# Interface edits in a minibinder against a Brevibacterium ImmA/IrrE metallo-endopeptidase

A glutamate set between two histidines, in the HExxH motif typical of zinc peptidases, marked the binding site on the target, an ImmA/IrrE family metallo-endopeptidase from Brevibacterium.

Target sequence: MSVFPHPWKALRELDTVAVSWRDDLPPPVHAVTNGRNIIWMAKNLLQVERRCALQHELIHLEYGDVCRQDSRTEAQVRQITAERLIPTRLLFRAWKAALSIEEWAESLWVTPAVLHDRLDNLSPDEQRTVEQLKASARERGAD

Starting binder sequence: MSIEDLGKMPFYLSIPPDEEIRDKVAEVKKRAEKTGSLEKEIEKLSESSKKFLYRLFKIIEEDEQ

Computed backbone of the complex, before any changes:
Amino acid sequence: MSVFPHPWKALRELDTVAVSWRDDLPPPVHAVTNGRNIIWMAKNLLQVERRCALQHELIHLEYGDVCRQDSRTEAQVRQITAERLIPTRLLFRAWKAALSIEEWAESLWVTPAVLHDRLDNLSPDEQRTVEQLKASARERGAD
Amino acid sequence: MSIEDLGKMPFYLSIPPDEEIRDKVAEVKKRAEKTGSLEKEIEKLSESSKKFLYRLFKIIEEDEQ
């Protein structure tokens, strides 16, 4: 059985980072970090939403002072977040030709947005695997 | 802590994709670096954007003290 990435365990191992649970973060904010020692988390999220938001803020904390505050850096953090939550070993375990993106994301314990980010940046090997899986599904359905 | 001090601090938001506000903070901070006033740049925004940023800054200020 493969172990899912566990951002809550990673957070627990960071003695220097505090979490402030808030019911007053302005919509649509799921989480905020100062990149140093505090994460503010919204209380009213689905568990999967909190898991994905936490991983995103942990990536900002990991990079710290080298994270720039611009849209390009934010896009890069989203890609790293998706890769950390969906390593290659898990990406295709749940794949079935009939799965919607929503069902696939659910099986990976991520939001659909995170799965989309993952699929937008497949490695060449992963892209070949996707093509092979699609081709196999068409052969079974074409008969 | 003043608005100008809060604006110099880095902070990073996790929000759903396609939200207009995603890049707003970075854009406003960049303009404030050129003009010298974060508060003046915030006041140029729509009322909903101003309310969002001031609420966010209040939350950050409460825990950063």

All structures, and the effect of every edit, came from computational prediction rather than measurement.

In the starting model, a short strand of the 65-residue binder (Tyr12 to Ser14) paired with the target backbone at His30, Ala31 and Thr33, beside the motif's His56, Glu57 and His60. The binder's C-terminal helix lay across target Arg22, the loop beginning at Asp24, and Trp40. Each candidate was made from, and compared with, the best design so far, called the template.

## 1. Ser14 to His and Ile59 to Pro

Changing Ser14 to His and Ile59 to Pro gave a candidate that ranked worse. Ser14 had rested against target Ala31, Ala53 and His56, and Ile59 against target Arg22, Asp24, Leu25 and Trp40. The candidate could not be placed reliably. Proline may have disrupted the C-terminal helix, although the edits were not separated.

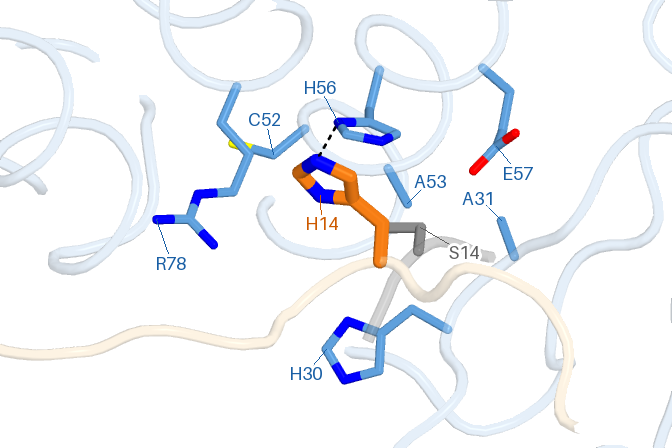
Binder Ser14 (gray) to His (orange), with target residues including Ala31, Ala53, His56 and Glu57 in blue. In every panel, a dashed line is a polar contact in that particular model; some don't hold up in repeat predictions, and the text doesn't count them.

## 2. Ile59 to Val and Ile60 to Asn

Predicted affinity was lower with Ile59 to Val and Ile60 to Asn. Both helix isoleucines had touched target Trp40, and a polar amide at position 60 was plausibly a poor partner for that ring. The new binding mode was too uncertain to confirm this.

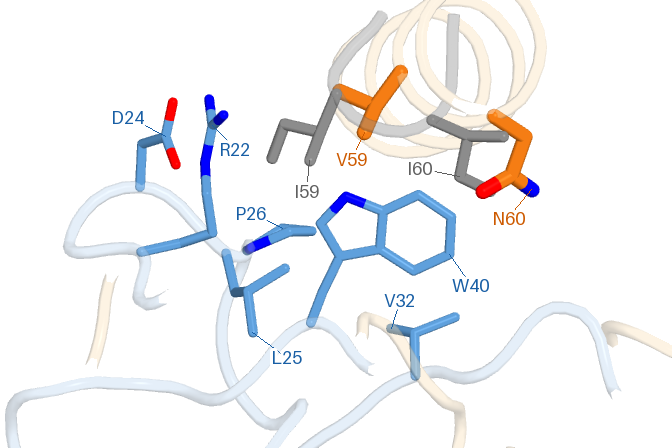
Ile59 to Val and Ile60 to Asn, overlaid on the template's pose, with target Arg22, Leu25 and Trp40.

## 3. Leu13 to Val

Leu13 to Val was expected to hurt binding. This strand leucine had leaned on target Val32, and no dependable pose emerged without it. Valine, shorter and branched nearer the backbone, may have fitted that surface less well.

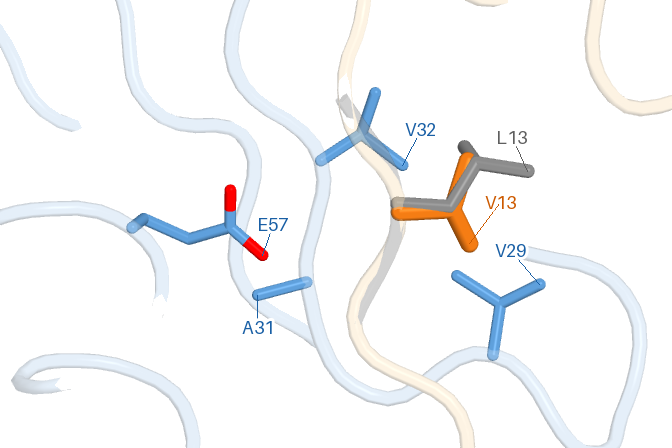
Leu13 to Val, with target Val29, Ala31 and Val32.

## 4. Pro17 to Gly and Arg55 to Gln

The candidate carrying Pro17 to Gly and Arg55 to Gln ranked better and became the template. In the loop after the strand, Gly17 gave up most of proline's contact with target Ala113, while Gln55 in the C-terminal helix kept the hydrogen bond to the target Asp24 backbone. Binder Pro16 and Glu19 left target Pro28, Glu19 formed a salt bridge with target Arg78, and binder Pro10 reached target Gln69. A more flexible loop may have allowed these shifts, but neither edit was tested alone.

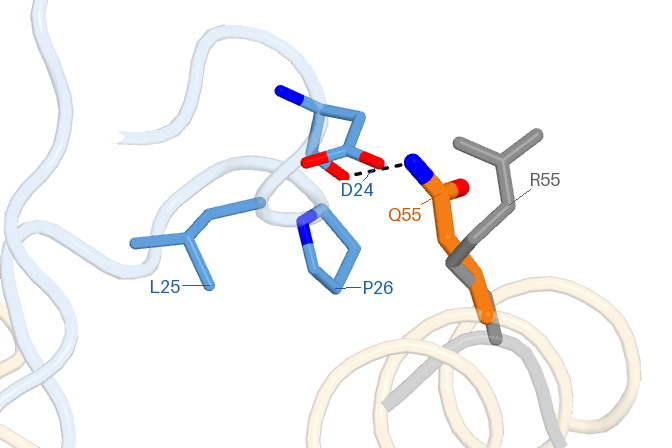
Arg55 to Gln, with target Asp24, Leu25 and Pro26.

## 5. Phe11 to Leu

With Phe11 to Leu, the binder was predicted to bind more tightly, and the edit was kept. Just before the strand, either residue touched target Val32 and made a backbone hydrogen bond to target Gln69. The unchanged contacts did not explain the gain, though leucine may have fitted Val32 more comfortably.

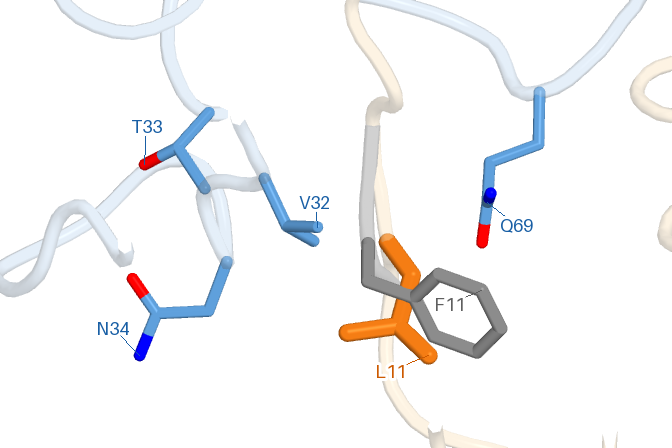
Phe11 to Leu, with target Val32, Asn34 and Gln69.

## 6. Ile59 to Val and Glu64 to Leu

Ile59 to Val and Glu64 to Leu together raised predicted affinity, and both were carried forward. Val59 still met target Arg22 and Asp24 but withdrew from Leu25 and Trp40. At the helix end, position 64 exchanged a hydrogen bond to target Asn34 for contact with Trp40. Covering that ring with leucine may have helped, although each edit's share was unresolved.

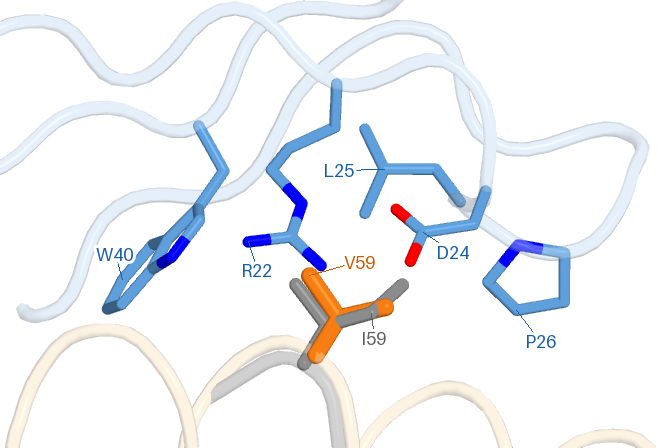
Ile59 to Val, with target Arg22, Asp24, Leu25 and Trp40.

## 7. Leu13 to Val

On the updated template, Leu13 to Val ranked far worse. Valine kept target Val32 and added Val29, but binder Leu11 lost its hold on Val32, and binder Arg22 lost its salt bridge to target Glu74. The altered shape in mid-strand appeared to unsettle other parts of the interface.

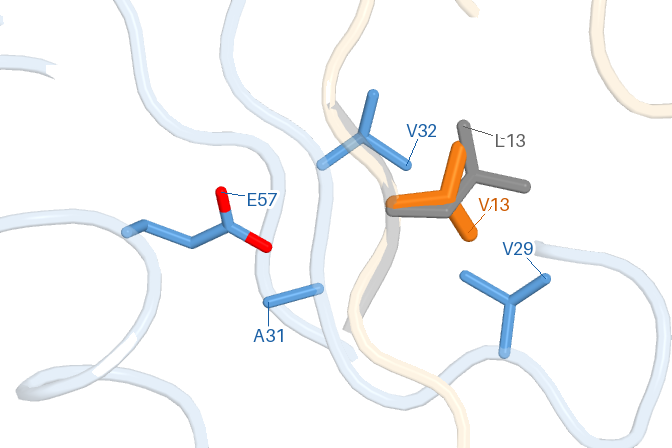
Leu13 to Val, shown with target Val29, Val32 and Glu57.

## 8. Tyr12 to Asn and Ser14 to Phe

Weaker binding was predicted for Tyr12 to Asn combined with Ser14 to Phe. Asn12 preserved the strand pairing and hydrogen-bonded to target His60, but lacked tyrosine's reach to target Asn34, Gly35, Cys67 and Gln69. Phe14 retained serine's contacts and added packing against target His30. The salt bridge from binder Arg22 to target Glu74 disappeared. The shrunken footprint at position 12 seemed the likelier cause.

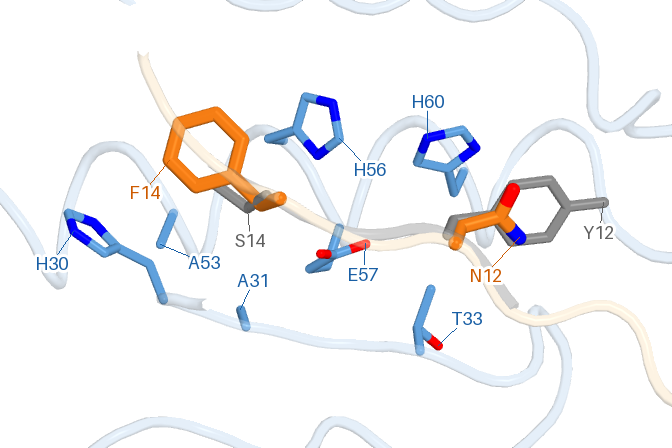
Tyr12 to Asn and Ser14 to Phe, with target His30, Thr33, His56 and His60.

## 9. Tyr12 to Arg and Asp63 to His

Tyr12 to Arg with Asp63 to His lowered predicted affinity sharply. Arg12 reached target Cys67 and Gln69 but missed Asn34 and Gly35. In the helix, His63 lay against target Ile38 and Trp40, without aspartate's hydrogen bonds to target Ser20 and Trp40 or its salt bridge to target Arg22. Binder Leu64 also left Trp40. Either edit could have been responsible.

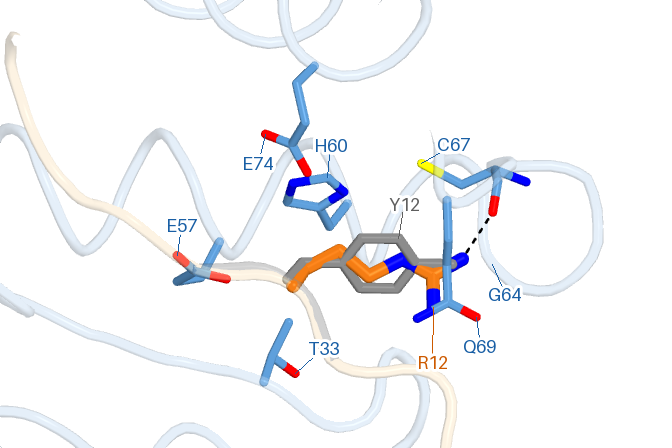
Tyr12 to Arg, with target Thr33, His60, Cys67 and Gln69.

## 10. Glu19 to Asp and Glu62 to Asp

Shortening Glu19 to Asp and Glu62 to Asp left the ranking about the same, so the template stood. Both helical positions kept their salt bridges, to target Arg78 and Arg22 respectively, and binder Val59 picked up contact with target Trp40. With charge preserved, side-chain length appeared to matter little.

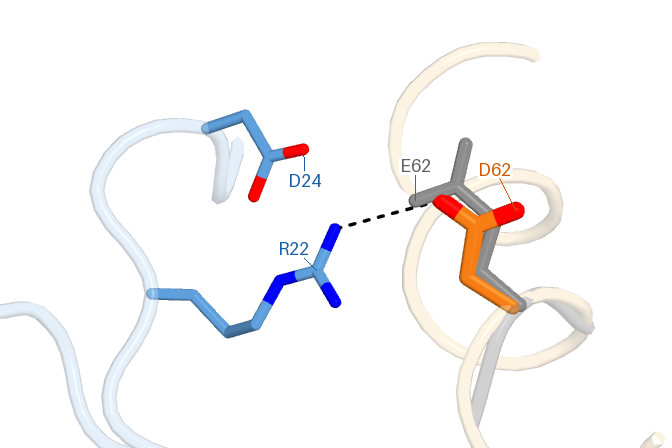
Glu62 to Asp, with target Arg22 and Asp24.

## 11. Tyr12 to Ala

After Tyr12 to Ala, the candidate was predicted to bind much more weakly. Alanine retained the backbone pairing with target Thr33 and still touched His60. It lost the packing against target Thr33, Asn34, Gly35, Cys67 and Gln69, along with the hydrogen bond to the Cys67 backbone. Strand pairing evidently could not make up for the missing phenol ring.

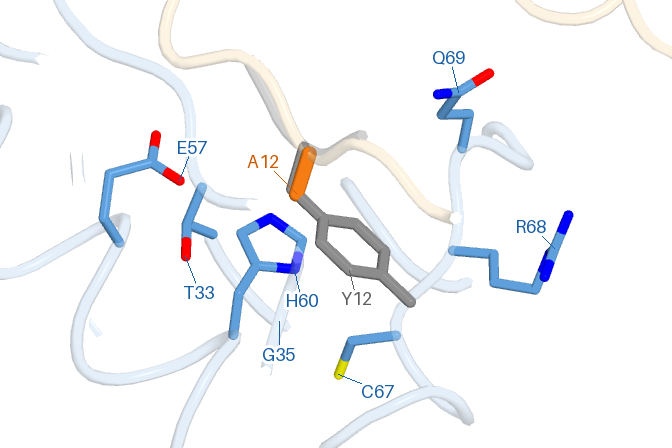
Tyr12 to Ala, with target Thr33, Gly35, His60, Cys67 and Gln69.

## 12. Gln55 to Met and Val59 to Leu

Gln55 to Met and Val59 to Leu were together expected to hurt considerably. Met55 stayed against target Pro26 but, having no side-chain donor, lost the hydrogen bond to the target Asp24 backbone. Leu59 gained target Leu25 and Trp40 while leaving target Arg22. The extra nonpolar contact apparently did not repay these losses, though their separate costs were unknown.

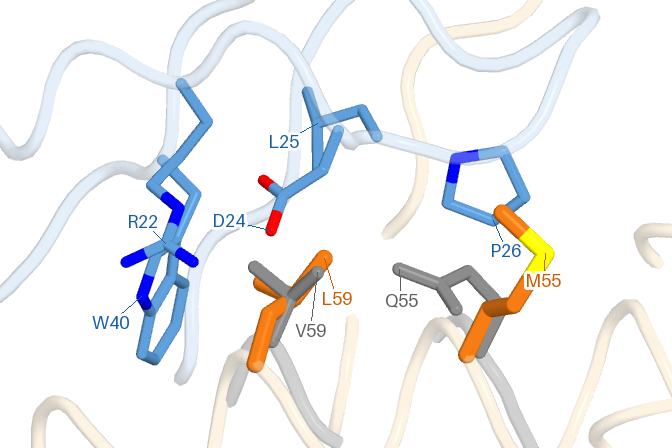
Gln55 to Met and Val59 to Leu, with target Arg22, Asp24, Pro26 and Trp40.

## 13. Asp23 to Gln and Glu62 to Arg

The pairing of Asp23 to Gln with Glu62 to Arg ranked far worse. Binder position 23, in the helix following the strand, only grazed target Ser71 in either form. Arg62 gained a salt bridge to target Asp24 but replaced the one to target Arg22 with an approach of like charges. That repulsion was the more plausible source of the decline.

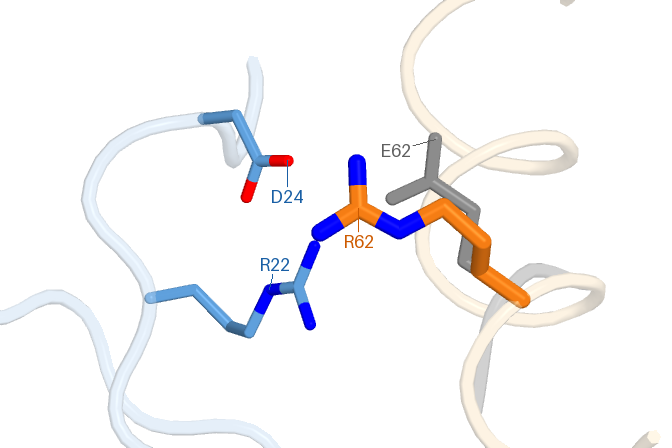
Glu62 to Arg, with target Arg22 and Asp24.

## 14. Leu13 to Val and Lys29 to Met

Predicted affinity fell steeply with Leu13 to Val and Lys29 to Met. The helical Met29 settled against target Gln69, which lysine had only brushed, and Val13 again touched target Val29 and Val32. Binder Leu11 shifted from target Val32 to Asn34, and binder Ser14 lost target Ala53. Because Val13 alone had done similar harm on this template, it probably accounted for the result.

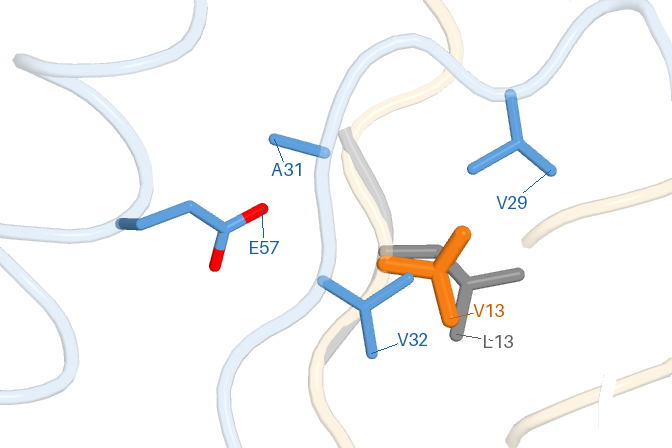
Leu13 to Val, alongside target Val29, Ala31 and Val32.

## 15. Leu11 to Arg

Leu11 to Arg gave much weaker predicted binding. Leucine had covered target Val32, a nonpolar surface likely to suit a long, charged side chain poorly. The candidate's position on the target was too uncertain for new contacts to be assigned.

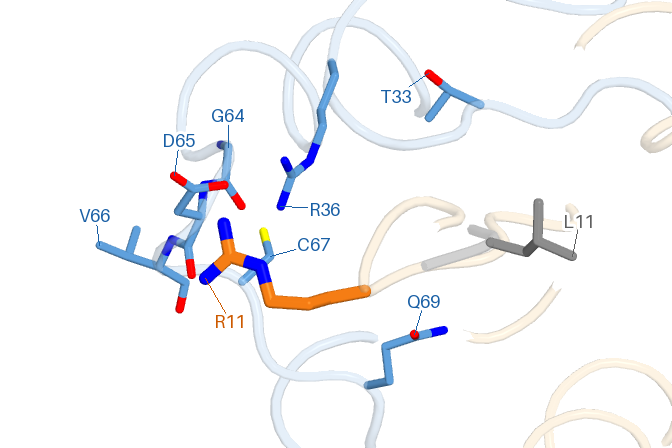
Leu11 to Arg, overlaid on the template's pose, with target Thr33, Arg36, Cys67 and Gln69.

## 16. Ala26 to Thr and Asp63 to Phe

Ala26 to Thr and Asp63 to Phe left predicted affinity essentially unchanged and were not adopted. The helical Thr26 merely skimmed target Gln69 and Asp70. Phe63 replaced aspartate's hydrogen bonds and salt bridge with packing across target Ser20, Ile38 and Trp40. Binder Leu64 lost Trp40, while binder Leu13 gained target Val29. Aromatic packing may have roughly balanced the lost polar bonds.

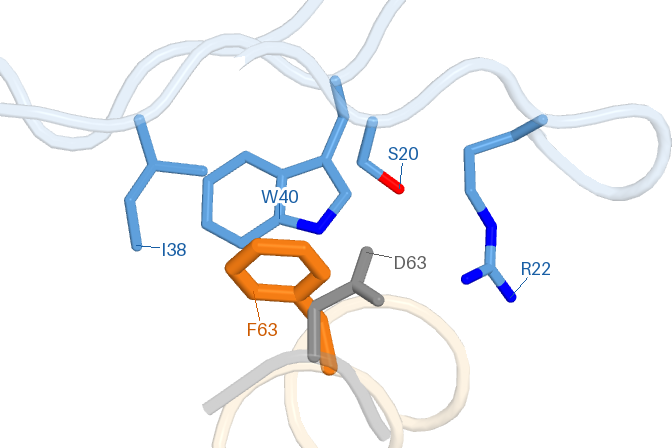
Asp63 to Phe, with target Ser20, Arg22, Ile38 and Trp40.

## 17. Tyr12 to Asn

On its own, Tyr12 to Asn ranked far worse. New hydrogen bonds to target His60 and Gln69 apparently could not replace tyrosine's broad packing and its bond to the target Cys67 backbone. The drop exceeded that of candidate 8, suggesting that Phe14 had softened the loss there.

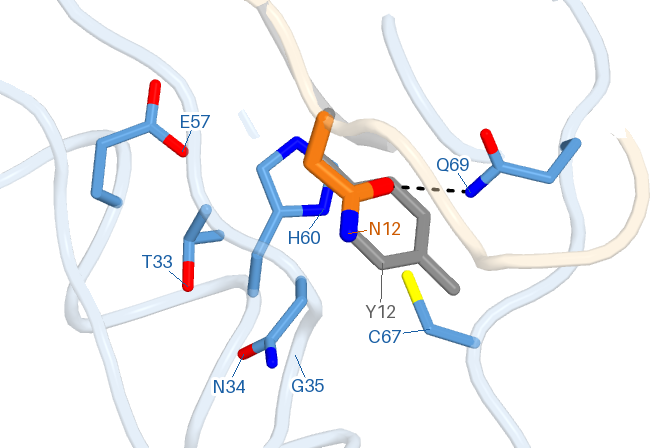
Tyr12 to Asn, with target Thr33, His60, Cys67 and Gln69.

## 18. Ser14 to His and Asp18 to Lys

Ser14 to His and Asp18 to Lys were jointly expected to help, and both entered the template. His14 kept serine's contacts, including the backbone hydrogen bond to target Glu57, and added packing against target His30. In the loop, Lys18 reached target Pro28, whereas aspartate had lacked a consistent partner. Binder Asp63 gained target Ile38, although binder Glu19 approached the like-charged target Glu74. Neither edit was isolated, but the result pointed to Pro59 as the likelier liability in candidate 1.

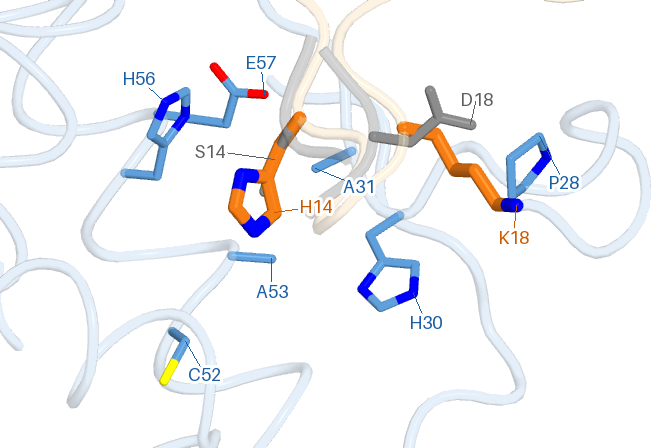
Ser14 to His and Asp18 to Lys, with target Pro28, His30, His56 and Glu57.

## The final design and the target's preferences

Candidate 18 was the best design overall, ranking far better than the start, with a confidently predicted interface. It carried Phe11 to Leu, Ser14 to His, Pro17 to Gly, Asp18 to Lys, Arg55 to Gln, Ile59 to Val and Glu64 to Leu.

Final binder sequence: MSIEDLGKMPLYLHIPGKEEIRDKVAEVKKRAEKTGSLEKEIEKLSESSKKFLYQLFKVIEEDLQ

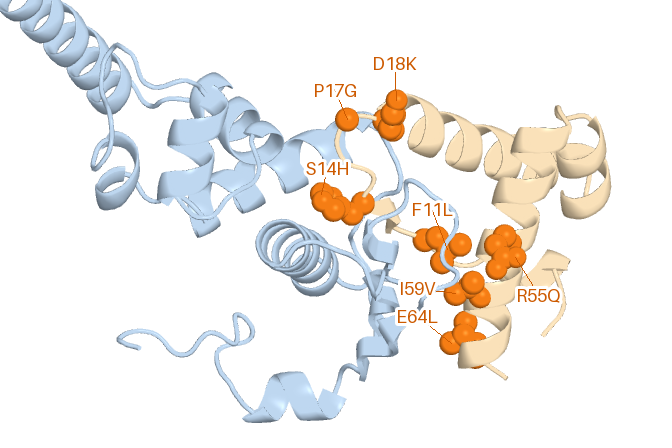
The whole final complex, with the target in pale blue, the binder in pale orange and side chains differing from the start as orange spheres.

The predictions favored, above all, a binder strand paired with target His30 to Thr33 and equipped with closely fitting side chains. Single edits supported leucine at binder positions 11 and 13, both against target Val32, and tyrosine at 12, spanning target Thr33, His60 and Cys67. Position 14 appeared to have room for a ring such as histidine against target His30.

Evidence for the C-terminal helix came only from paired edits. There the predictions favored a hydrogen-bond donor at binder position 55 for the target Asp24 backbone, valine at 59, nonpolar residues at 60 and 64 over target Trp40, and an acid at 62 facing target Arg22. Position 63 appeared to accept either aspartate or phenylalanine.

The predictions most clearly disfavored arginine at binder position 11, small side chains at 12 and valine at 13. Less certainly, they argued against arginine at 12 or 62, proline at 59, asparagine at 60, histidine at 63, and methionine at 55 combined with leucine at 59.